Designing a minibinder for a Thauera DUF6455 protein

The target is a DUF6455 domain-containing protein from Thauera: MNIIKNWAERTQRRMTMMQRMIQRLDVDSSKIICDDNGVTFRAMIGRCRGCEQPEVCSAWLDGKRPESSPLAFCPNAAAFEPYRSH

The starting binder has 80 residues: SRKEREEILEKFLNKNEKYWNYVYKLAIKSGFSKKAYKKAKKEVKKKLKKMGFSDKFIKKQTASPGKALLLTIFVEDMDN

The site is mostly helical. Binder helix 1 runs from target Ile4 past Met15 and Phe41 to Ile33, while helix 4 meets target Trp7, Arg42 and Arg49. Every structure and outcome here comes from computation, with nothing measured. Each variant is compared with the baseline, the best design up to that point.

What happens if we change leucine 26 to arginine in helix 1 and phenylalanine 32 to leucine in helix 2? The variant ranks lower. Leu26 rests against target Ser30 and Ile33, whereas arginine forms a salt bridge to target Asp28 and a hydrogen bond to Ser30. Position 32 moves from target Asn37 to Cys34. The new polar bonds may not repay the lost hydrophobic packing.

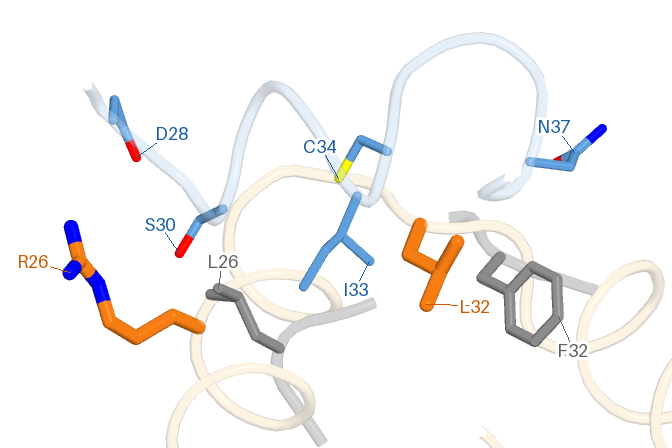
Leucine 26 to arginine and phenylalanine 32 to leucine, with old side chains gray, new ones orange, and target Asp28, Ser30, Ile33, Cys34 and Asn37 blue. Throughout, dashed lines are the polar contacts of just the one model drawn; a bond that most other predictions lack is treated as absent in the text.

How about isoleucine 73 to leucine with methionine 78 to isoleucine, both in helix 4? Computed binding goes up, and the pair enters the baseline. Position 73 only grazes the target either way, while position 78 keeps target Trp7 and gives up Ile3. Binder Tyr19 gains a hydrogen bond to target Gln19, so the benefit may be indirect, and neither substitution can be credited alone.

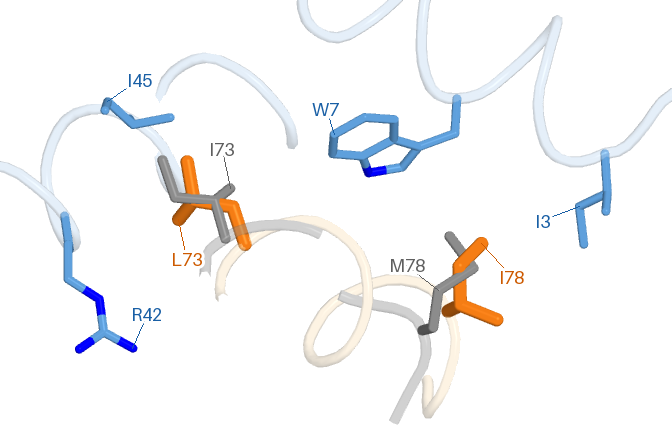
Isoleucine 73 to leucine and methionine 78 to isoleucine, near target Ile3, Trp7, Arg42 and Ile45.

Early in helix 1, what does arginine 5 to alanine do? It ranks higher and is kept. Arginine lies against target Ile4, which alanine hardly reaches, and binder Thr72 recovers a hydrogen bond to target Arg42 lost in the previous step. A small, helix-favoring residue may suit this hydrophobic neighbor better than a long, charged one.

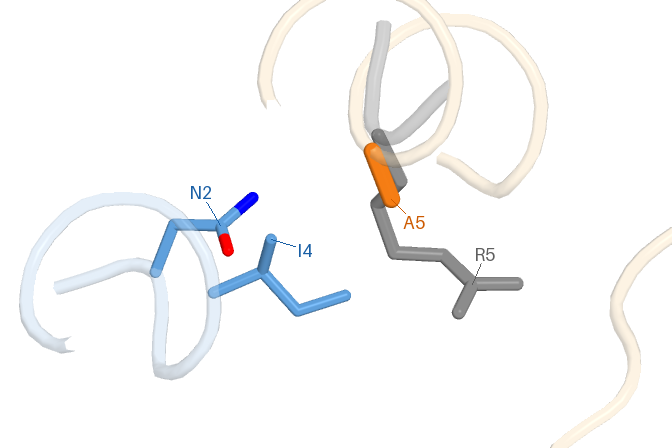
Arginine 5 to alanine, beside target Asn2 and Ile4.

Further along that helix, what follows from asparagine 16 to glutamine plus valine 23 to phenylalanine? The variant ranks far worse. In the baseline, Asn16 hydrogen-bonds to target Gln12, and Val23 sits against target Ile33 and Phe41. Both replacements are larger, so crowding is plausible, but the variant cannot be placed reliably enough to read its contacts.

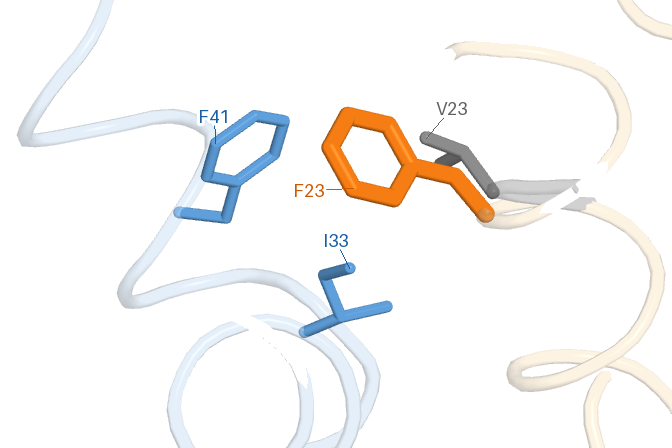
Valine 23 to phenylalanine, with target Ile33 and Phe41.

How does helix 4 take leucine 73 to histidine and phenylalanine 74 to leucine? Computed binding goes down sharply. The binder shifts: position 73 moves from target Arg42 and Ile45 to Gly38 and Phe41, and position 74 leaves target Ile4 and Trp7 for Thr11, Met15 and Arg49. Binder Phe12 also loses much of its packing. The original hydrophobic pair probably helps seat both helices.

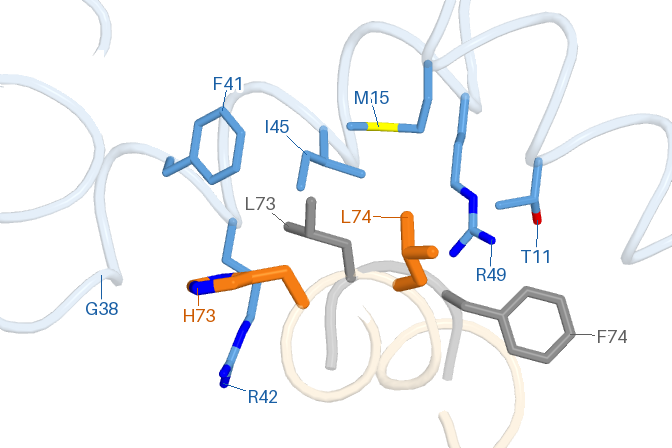
Leucine 73 to histidine and phenylalanine 74 to leucine, with the old binder overlaid on the new pose near target Thr11, Met15, Gly38 and Phe41.

Back in helix 1, what would you expect from alanine 5 to glutamine? It ranks lower. Glutamine restores packing against target Ile4, so added contact does not guarantee a gain. Like arginine, it is long, flexible and polar, which may be the drawback here.

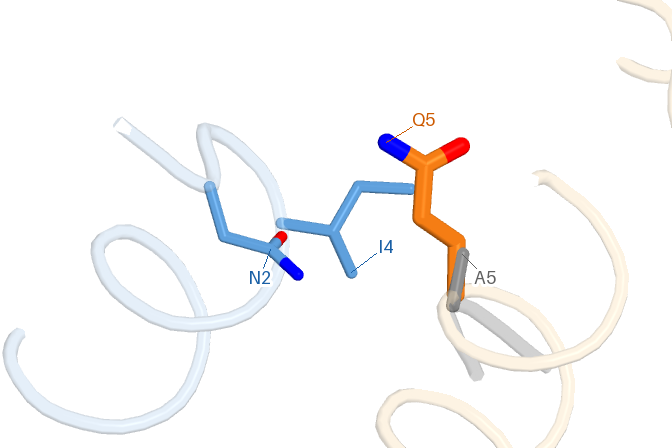
Alanine 5 to glutamine, beside target Asn2 and Ile4.

What if leucine 9 to valine in helix 1 accompanies threonine 72 to leucine in helix 4? The pair is computed to be strongly unfavorable. Position 9 touches the target only lightly before and after, while Leu72 lacks threonine's hydroxyl and loses the hydrogen bond to target Arg42. The binder shifts, and its Trp20 leaves target Ile45. Either substitution could be responsible.

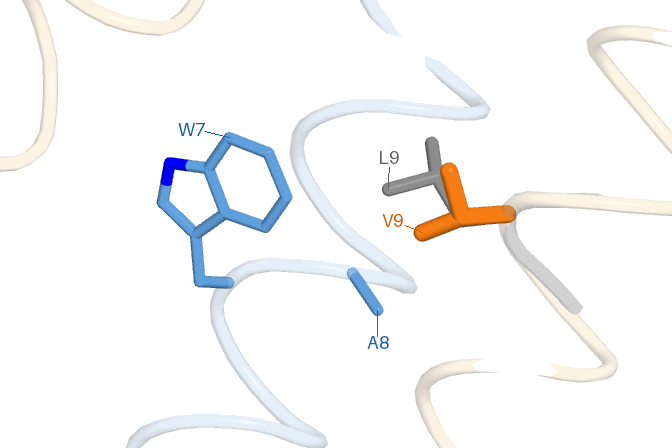
Leucine 9 to valine near target Trp7 and Ala8, with the old binder overlaid on the new pose.

What comes of exchanging aromatics in helix 1, tryptophan 20 to phenylalanine? The variant ranks far lower. Tryptophan spans target Met15, Phe41 and Ile45, but the smaller ring misses Ile45, and binder Thr72 loses its bond to target Arg42. This broad hydrophobic patch appears to need the reach of the indole.

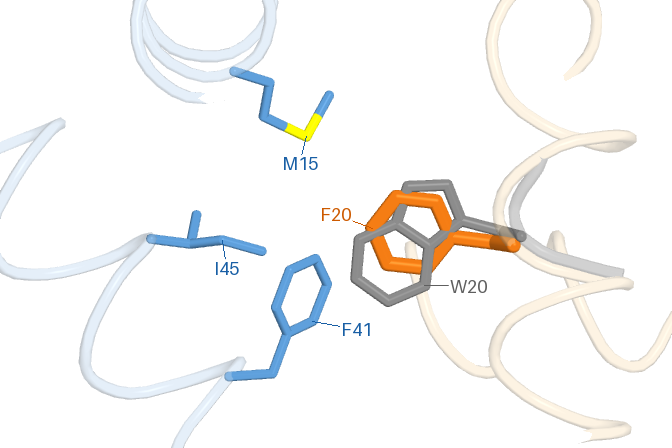
Tryptophan 20 to phenylalanine, with target Met15, Phe41 and Ile45.

And phenylalanine 32 to histidine in helix 2, together with phenylalanine 74 to tyrosine in helix 4? Computed binding goes down. Position 32 still brushes target Asn37, and Tyr74 still covers target Ile4 and Trp7, although binder Thr72 again lets go of target Arg42. A hydroxyl in hydrophobic surroundings may be costly, but the contacts do not settle the cause.

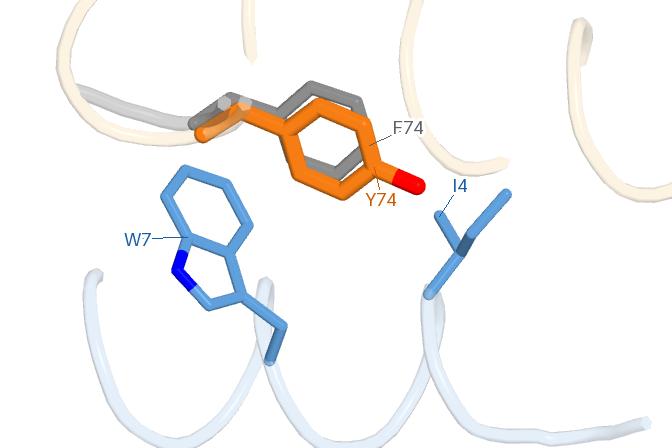
Phenylalanine 74 to tyrosine, with target Ile4 and Trp7.

Where do alanine 5 to proline and phenylalanine 32 to lysine take us? The variant ranks better, and both join the baseline. Proline, often tolerated near the start of a helix, presses its compact ring against target Ile4, which alanine only skimmed. Lys32 has no lasting target contact and may simply favor solvent, while binder Ser33 now meets target Asn37. Their contributions cannot be separated.

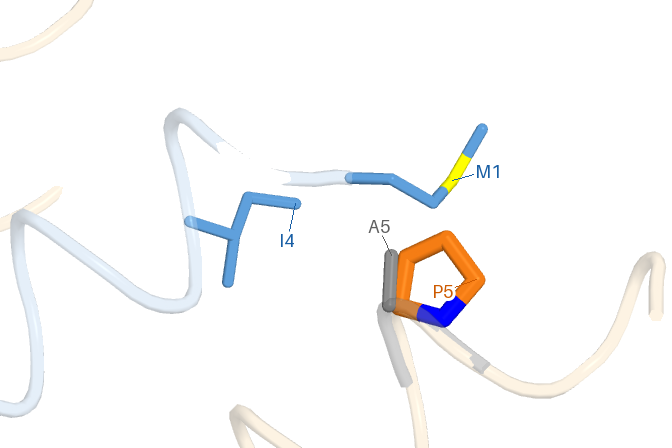
Alanine 5 to proline, beside target Met1 and Ile4.

What about glutamate 4 to phenylalanine and tyrosine 19 to histidine, both in helix 1? Computed binding goes down steeply. Neither residue at position 4 engages the target consistently. Tyr19 hydrogen-bonds to target Gln19 and leans on target Phe41, whereas the shorter histidine scarcely reaches Gln19. That loss seems the likelier cause, though an exposed Phe4 could contribute.

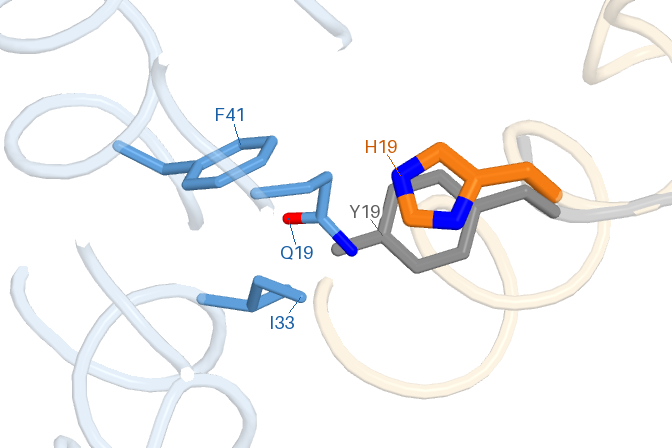
Tyrosine 19 to histidine, with target Gln19, Ile33 and Phe41.

How do isoleucine 28 to leucine in helix 1 and phenylalanine 53 to tryptophan in a loop fare? They rank worse. Position 28 loses its faint touch on target Asn37, and the larger ring at 53 still finds only target Ile4. Binder Leu26 and Ser33 part from target Cys34 and Asn37, respectively, suggesting a loosened interface edge.

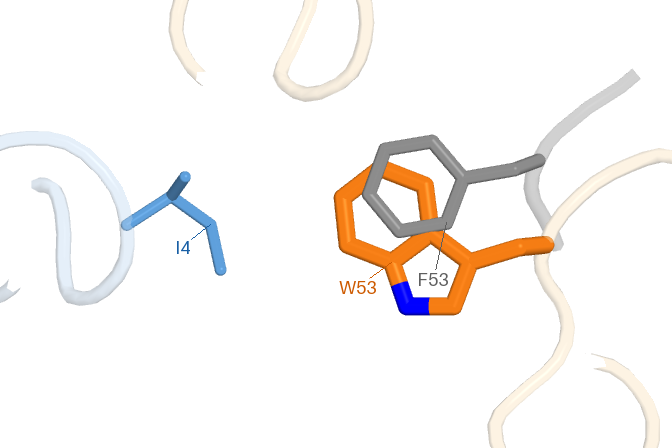
Phenylalanine 53 to tryptophan, beside target Ile4.

What happens with leucine 73 to tryptophan and aspartate 77 to tryptophan in helix 4? The combination is computed to be unfavorable. Both rings reach target Ile45, but position 77 forfeits its hydrogen bond to target Trp7 and its salt bridge to target Arg49. The extra packing apparently cannot replace those matched polar interactions.

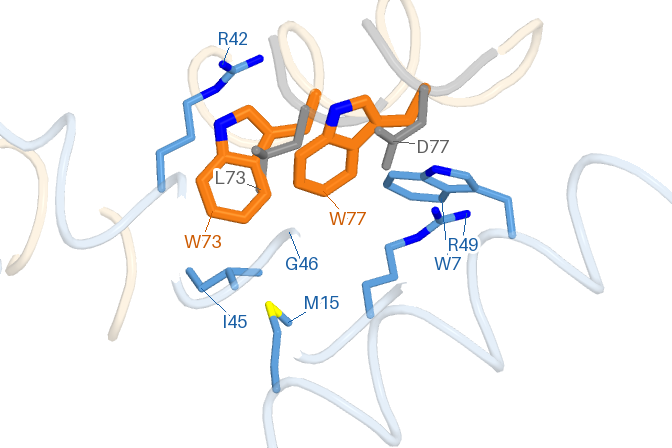
Leucine 73 to tryptophan and aspartate 77 to tryptophan, with target Trp7, Arg42, Ile45 and Arg49.

In the same helix, what is the effect of leucine 70 to methionine? It ranks far worse. Both side chains only graze target Trp7, so direct contact does not explain the drop. Binder Ser33 loses its packing with target Asn37, and binder Thr72 its bond to target Arg42, so leucine may support the binder's own shape.

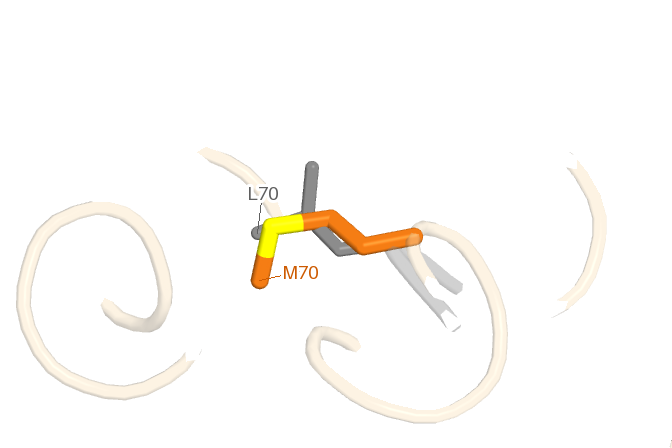
Leucine 70 to methionine, with no target residue near enough to appear.

What if we keep the charge and change aspartate 77 to glutamate? The variant ranks lower. The salt bridge to target Arg49 and packing against target Trp7 survive, but the hydrogen bond to Trp7 disappears, and binder Trp20 slips off target Ile45. The shorter aspartate seems better placed to serve both its partners.

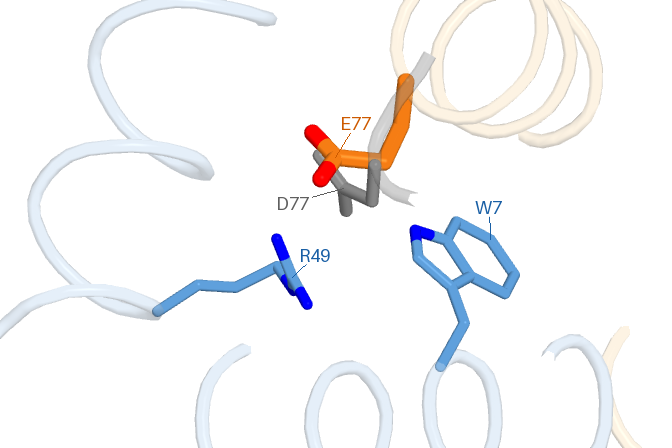
Aspartate 77 to glutamate, with target Trp7 and Arg49.

How does valine 23 to isoleucine in helix 1 combine with leucine 73 to histidine in helix 4? Computed binding goes down markedly. Ile23 keeps target Ile33 and Phe41, and His73 adds target Ile45 to the existing Arg42 contact, but binder Trp20 loses target Phe41. Both variants carrying His73 fall far, which casts suspicion on that polar ring, though neither isolates it.

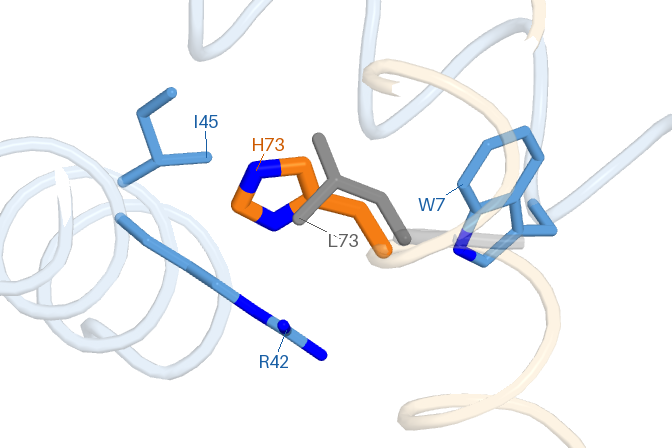
Leucine 73 to histidine, with target Trp7, Arg42 and Ile45.

The best design overall carries Pro5, Lys32, Leu73 and Ile78, has a confidently predicted interface, and ranks far higher than the start: SRKEPEEILEKFLNKNEKYWNYVYKLAIKSGKSKKAYKKAKKEVKKKLKKMGFSDKFIKKQTASPGKALLLTLFVEDIDN

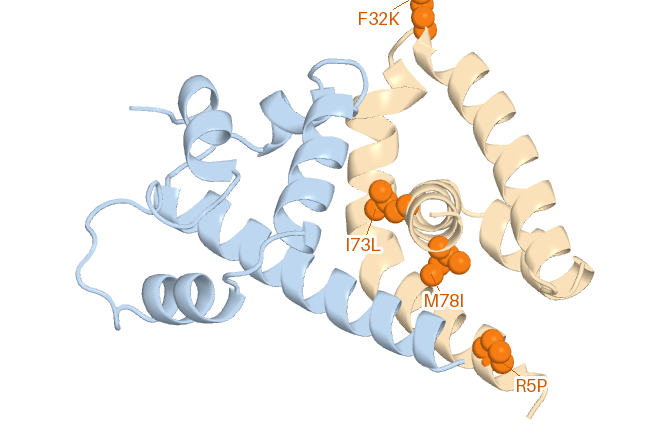
The final complex, with the target pale blue, the binder pale orange, and side chains that differ from the start as orange spheres.

For this target, the predictions favor a hydrophobic face bordered by well-fitted polar groups. On helix 1, Phe12 covers the target from Trp7 to Met15, the large ring of Trp20 spans target Met15, Phe41 and Ile45, and Val23 and Leu26 meet target Ile33. Asn16 and Tyr19 supply hydrogen bonds to target Gln12 and Gln19, and position 5 does best compact and nonpolar. On helix 4, the favored arrangement places Phe74 and Ile78 against target Trp7, gathers Thr72, Leu73 and Glu76 around target Arg42, and uses the short acid Asp77 to link target Trp7 and Arg49.

The predictions argue against a long polar side chain at binder position 5, a smaller ring at 20, methionine at 70 and a longer acid at 77. Less certainly, since the evidence comes from paired substitutions, they also discourage histidine at 19 or 73 and trading matched polar bonds for bulk.